Interviewer: The target is a thioredoxin from Eubacteriales. Which part of its surface does the binder cover?

Target: MLTELTNQNYNELISADKPLVIEFYSPTCVHCKRTEAGLNEAAEELGETAIIAKCDITSQPDLAKRYDVTALPTLLFIKNGDIKNKLEGFTHKLIILDNIKRL

Starting binder, a 75-residue minibinder: EEELLKMIEELSVEEQREVVEEIREFAEEPGHSQQEYLQMDKIVRFIERSGKVEEFSEDEREFMREFREAVAANQ

Structure prediction before any mutation:
Amino acid sequence: MLTELTNQNYNELISADKPLVIEFYSPTCVHCKRTEAGLNEAAEELGETAIIAKCDITSQPDLAKRYDVTALPTLLFIKNGDIKNKLEGFTHKLIILDNIKRL
Amino acid sequence: EEELLKMIEELSVEEQREVVEEIREFAEEPGHSQQEYLQMDKIVRFIERSGKVEEFSEDEREFMREFREAVAANQ
């Protein structure tokens, strides 16, 4: 299971000394499930070297608005608090890993 | 892009064929954006460059060719 990101833990996660990937999703998003499967596989491969989290836009609208999330799923790739990449729509595990390893 | 190619080259032939099947399933679903197709196209191109497609079936190679052509035509 991926870490659920909310306003409660946002600052802790974004300030960690590790790469951070956030999937913005909703419970009704069909393509999010396929992307999340790849995220889970990436998390298993990367272990503690990266934080892979998900954020429900229906319960966290402030965070969705802050990052201009207009399509689901949206992946943010973050290092040292800076957004390094943003991908919209289904993203394959290989692309997820490629982006993380380039951070 | 070297990292993606390296990861793909390290996949076995069977693992690469599984990736191609995932892309076939993707292509059969409606509603995907151009950016999603470009992402899948990059994976297909790197699988072809890895040099293992000789072991794929003709159907798989034909799909990859058609997929790449469809993506190029939409640009």

Designer: Mainly the last helix and the loop before it. That stretch offers aromatic and nonpolar side chains, Phe90, His92, Leu94, Ile95 and Leu97, followed by charged Asp98 and Lys101. Target Arg34 lies on another helix. All structures and binding changes here come from a computational model, not from measurement.

Interviewer: Does H32T with E36D improve the binder's affinity?

Designer: No, predicted affinity drops sharply. Glu36, in the binder's third helix, packs against target Gly89 and Phe90 and hydrogen-bonds to the Phe90 backbone. Asp36 loses that bond and only grazes them, probably because it is one carbon shorter. Loop position 32 makes little contact either way, though it may contribute.

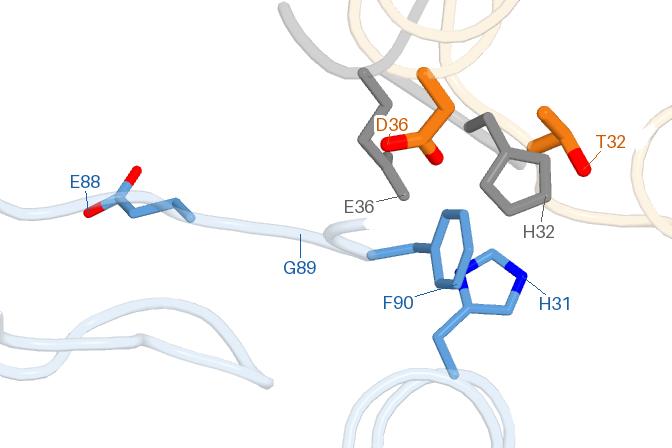
E36D and H32T near target His31, Gly89 and Phe90, with old side chains gray, new ones orange and target residues blue. Dashes in these pictures mark polar contacts in a single prediction; some don't hold up in repeat predictions, and the text doesn't count them.

Interviewer: Would the V19N, H32E mutant bind more weakly than the starting design, or more strongly?

Designer: Much more weakly, the model predicts. Val19, in the second helix, rests on target His92 and Leu94. Asn19 hydrogen-bonds to His92 but leaves Leu94, plausibly a poor trade for nonpolar packing. Glu32 merely brushes target His31.

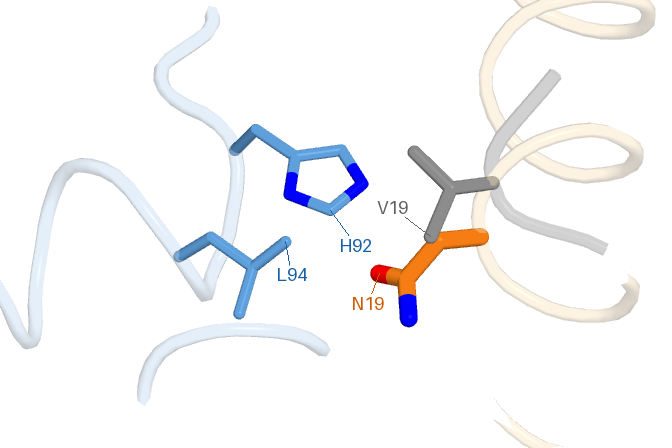
V19N beside target His92 and Leu94.

Interviewer: Do E22D and Q39L make it bind better?

Designer: Yes, predicted binding goes up, and this becomes the best design so far. Asp22, in the second helix, keeps the glutamate's hydrogen bond to target His92, adds packing there and gains a backbone hydrogen bond with target Arg34. In the third helix, Leu39 gives up the glutamine's bond to the His92 backbone but offers target Ile95 a nonpolar partner. Binder Ile43 also reaches target Leu94. Either substitution could be responsible, and both carry forward.

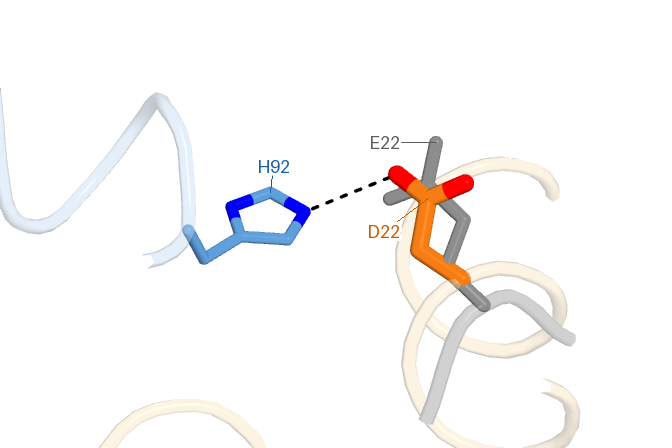
E22D beside target His92.

Interviewer: Is the interaction likely to be reinforced by E3R and L4M?

Designer: No, it is predicted to be undermined. Both lie in the first helix. Arg3 packs against target Lys101 and Arg102, which Glu3 only skims, but brings like charges together. Met4 adds contact with target Ile95 yet loses Leu4's backbone hydrogen bond to target Asp98. Repulsion or the lost bond could explain it.

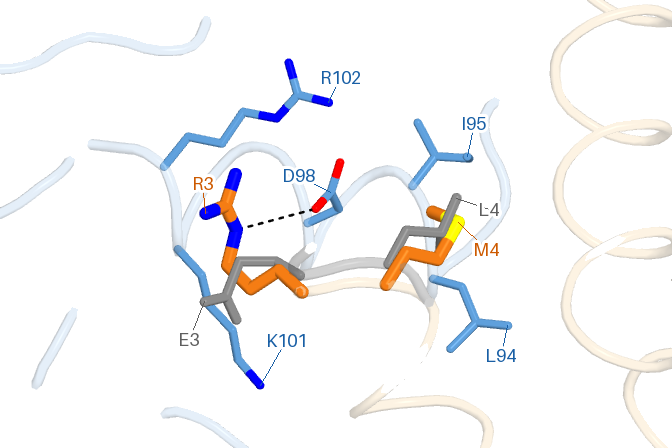
L4M and E3R beside target Leu94, Ile95, Asp98, Lys101 and Arg102.

Interviewer: After L4M with M40K, does binding go down?

Designer: Yes, steeply in the prediction, and the model cannot place the binder reliably. In the best design so far, Met40 in the third helix lies against target Phe90 and His92. A charged lysine may suit those rings poorly, although Leu4 changes too.

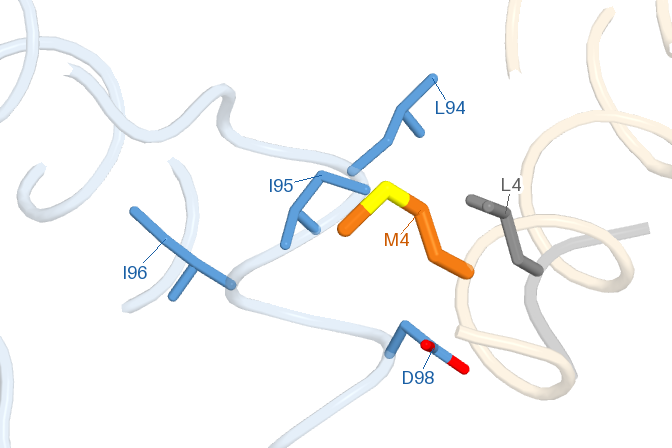
L4M overlaid on the earlier design's pose, near target Leu94, Ile95 and Asp98.

Interviewer: If E1L and M40F were the only differences, would binding remain the same?

Designer: No, it is expected to fall a long way, again without a dependable binding arrangement. Glu1, at the binder's tip, hardly meets target Asp98 and Arg102. Phenylalanine keeps position 40 nonpolar, but its rigid ring may not fit where methionine bends. That remains a guess.

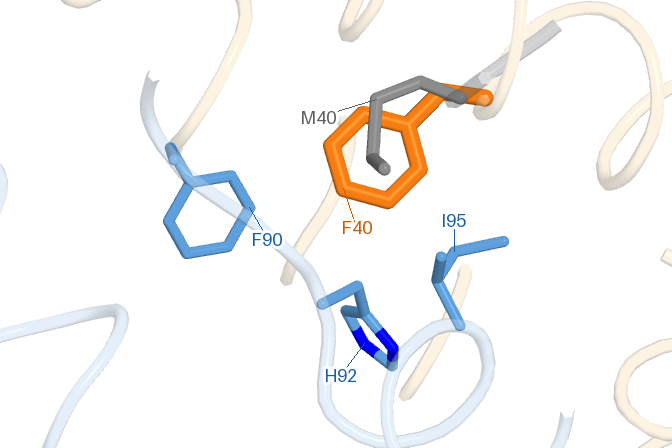
M40F overlaid on the earlier design's pose, near target Phe90, His92 and Ile95.

Interviewer: Does affinity improve with E25Q and E29W?

Designer: No, predicted affinity is about steady. Loop residue Glu29 forms a salt bridge with target Arg34, whereas Trp29 packs against both Arg34 and target His31, perhaps compensating for the lost bridge. Gln25, in the second helix, gives up an already faint contact with Arg34.

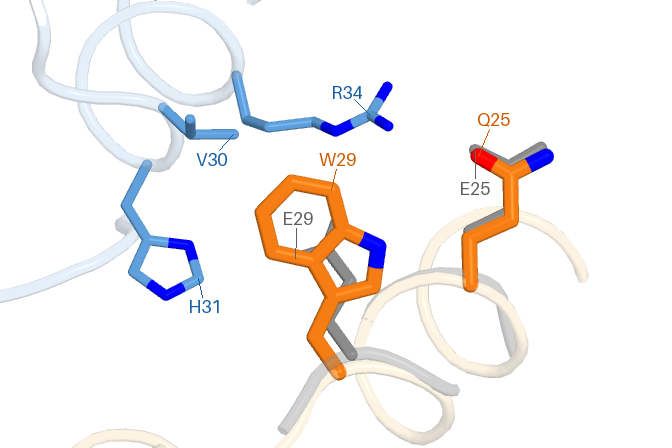
E29W and E25Q near target Val30, His31 and Arg34.

Interviewer: Is the L4I, L39N mutant weaker or stronger than the best design so far?

Designer: Weaker, according to the model. Ile4 still touches target Asp98 but loses the backbone hydrogen bond and the packing on target Leu94, possibly because it branches closer to the backbone. Asn39 still meets target Ile95, though a polar amide is presumably a poorer match.

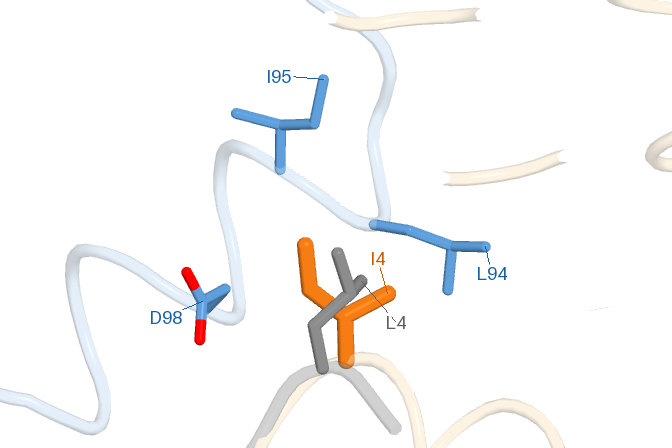
L4I beside target Leu94, Ile95 and Asp98.

Interviewer: Do E25R and L39I help it bind?

Designer: No, computed binding stays about the same. Ile39 packs on target Ile95 as leucine does, suggesting either can serve. Arg25 makes closer contact with target Arg34, while binder Ile43 slips off target Leu94. This pair is not kept.

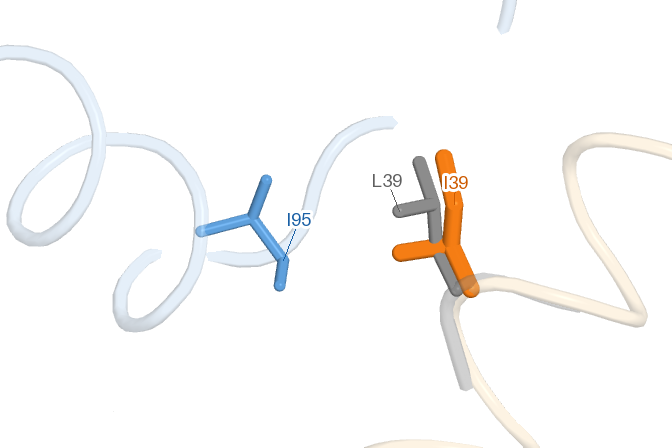
L39I beside target Ile95.

Interviewer: Would M7P and E36D reinforce the interaction?

Designer: No, the prediction is much worse, with no trustworthy placement of the binder. Met7 packs against target Leu97, Asp98 and Lys101. Proline lacks the backbone hydrogen a helix needs and may distort the first helix. Asp36 may again be too short for the target's Phe90 backbone.

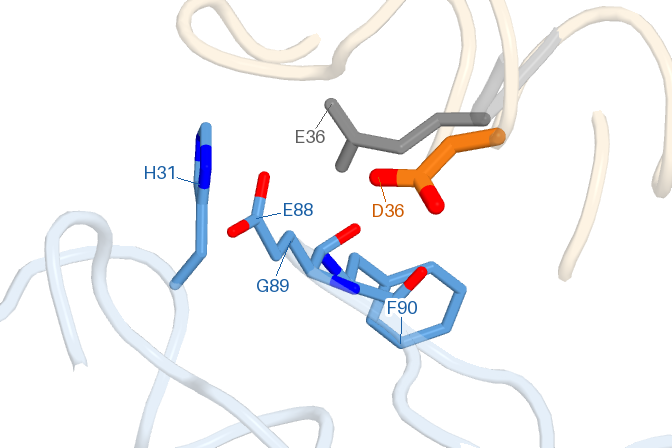
E36D overlaid on the earlier design's pose, near target His31, Gly89 and Phe90.

Interviewer: Does binding go down after E1S and M7L?

Designer: No, it is predicted to go up, making this the best design so far. Ser1 hydrogen-bonds to target Asp98 and packs against Arg102, where glutamate made only glancing contact. It also removes a negative charge near Asp98, which may help. Leu7 keeps methionine's partners, and binder Leu11 now reaches target Leu94. Both substitutions carry forward.

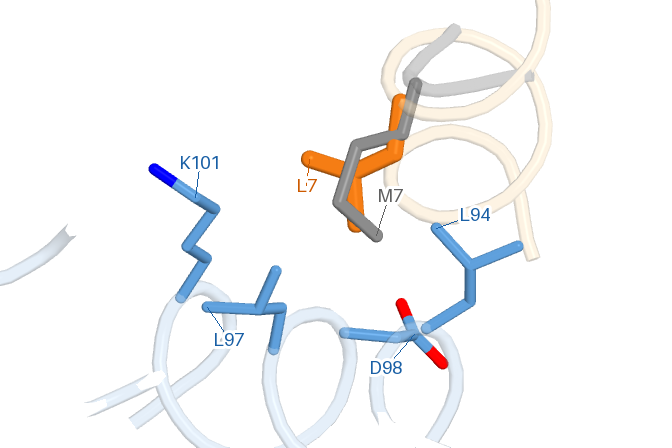
M7L beside target Leu94, Leu97, Asp98 and Lys101.

Interviewer: With V19Q and G31R, would binding remain the same?

Designer: No, modelled binding decreases greatly. Gln19 keeps valine's contacts and hydrogen-bonds to target His92, but binder Asp22 loses its hold on that histidine. As with asparagine, an amide seems ill-suited here. Loop position 31 scarcely touches the target either way, though replacing glycine could restrict the loop.

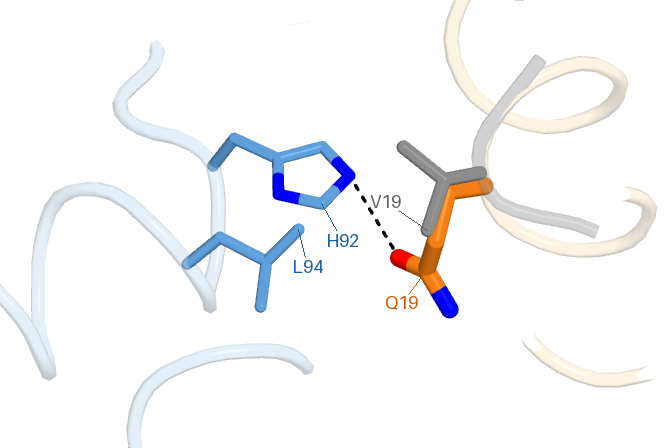
V19Q beside target His92 and Leu94.

Interviewer: Do L7M and I43L raise affinity?

Designer: No, it holds roughly level in the model. Met7 retains leucine's contacts, and Leu43, in the third helix, covers target His92, Leu94 and Ile95 as isoleucine does. Binder Leu11 loses Leu94, but both positions appear to tolerate these nonpolar swaps. The best design so far stands.

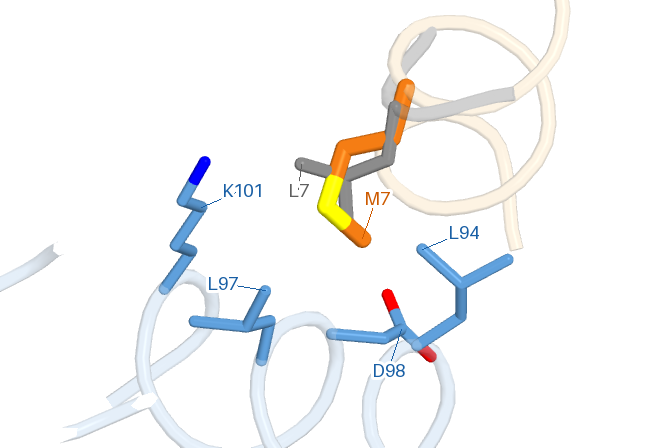
L7M beside target Leu94, Leu97, Asp98 and Lys101.

Interviewer: Would E3W with F26S bind more weakly or more strongly?

Designer: More weakly, by prediction. Trp3 still packs against target Lys101 and Arg102 but lacks a complementary charge. Ser26, in the second helix, still touches target Phe90, with far less surface than phenylalanine. Binder Leu7, Leu39 and Met40 lose contacts too, so the cost may be spread out.

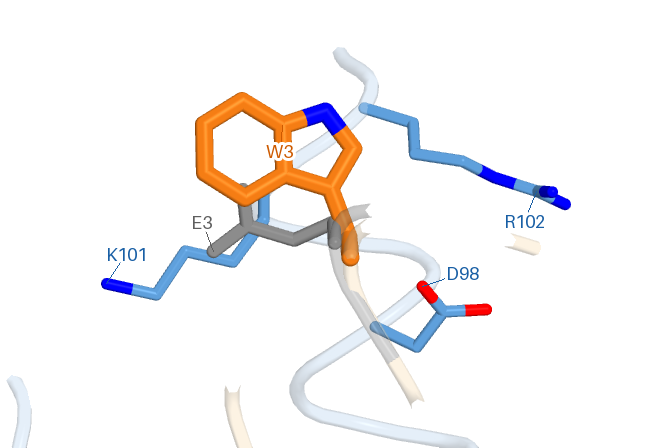
E3W beside target Asp98, Lys101 and Arg102.

Interviewer: Do D22E and Q35E give better binding?

Designer: No, predicted binding is worse. Glu22 keeps the hydrogen bond to target His92 but loses aspartate's packing. Position 35, in the third helix, has no consistent target contact in either form. That points toward the shorter acid at 22, although the added charge at 35 could matter.

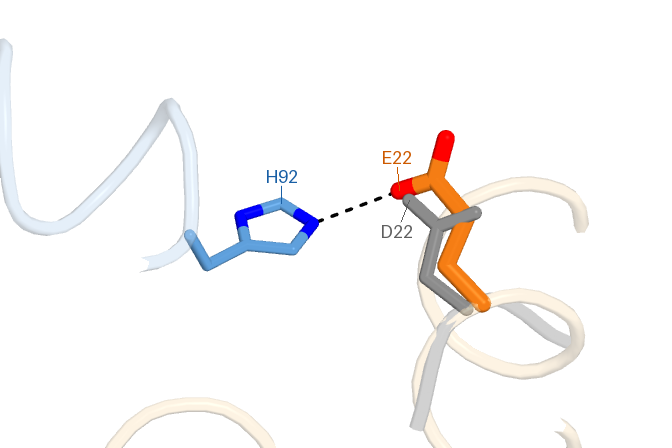
D22E beside target His92.

Interviewer: Is the interaction reinforced by S1Y and E25F?

Designer: No, it is predicted to be badly undermined, and the binder's position becomes uncertain. Tyrosine may be too large for Ser1's place beside target Asp98 and Arg102, while Phe25 replaces a glutamate at the interface edge. There are no reliable new contacts to settle the cause.

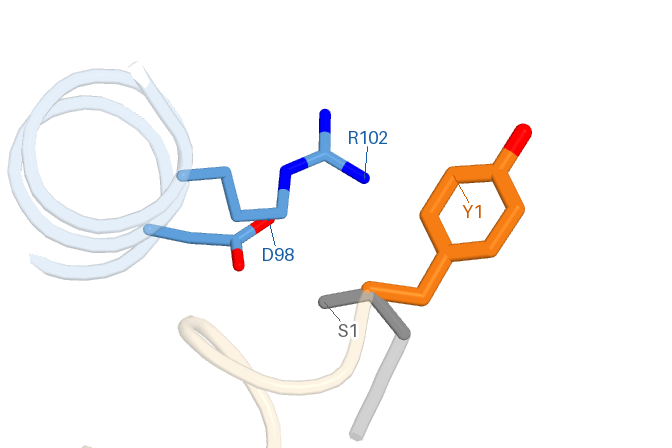
S1Y overlaid on the earlier design's pose, near target Asp98 and Arg102.

Interviewer: Which design is best overall?

Designer: The one carrying E1S, M7L, E22D and Q39L. It is predicted to bind far better than the starting design, with a confidently modelled interface.

Final binder: SEELLKLIEELSVEEQREVVEDIREFAEEPGHSQQEYLLMDKIVRFIERSGKVEEFSEDEREFMREFREAVAANQ

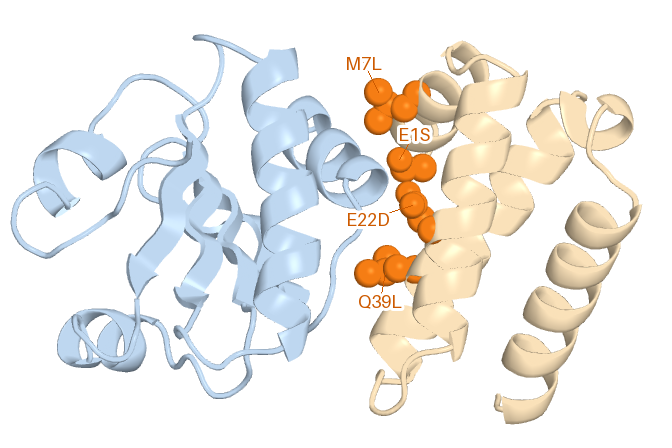
The whole final complex, with the target pale blue, the binder pale orange and side chains that differ from the start as orange spheres.

Interviewer: What does this target want from a binder?

Designer: The substitutions came in pairs, so individual preferences are inferred. The predictions favor nonpolar cover over the target's Phe90 to Leu97 stretch, supplied by binder Leu4, Ile8, Leu11, Val19, Phe26 and Met40, with leucine or methionine at 7 and leucine or isoleucine at 39 and 43.

Around that core, they favor polar side chains of suitable length: binder Ser1 at target Asp98, Asp22 at target His92, Glu36 at the target's Phe90 backbone, and Glu3 beside target Lys101 and Arg102. Binder positions 25 and 29, facing target Arg34, seem more forgiving.

They argue against amides at binder position 19, a shorter acid at 36, lysine or phenylalanine at 40, proline in the first helix, bulky residues at 1 and positive charge facing the target's Arg102.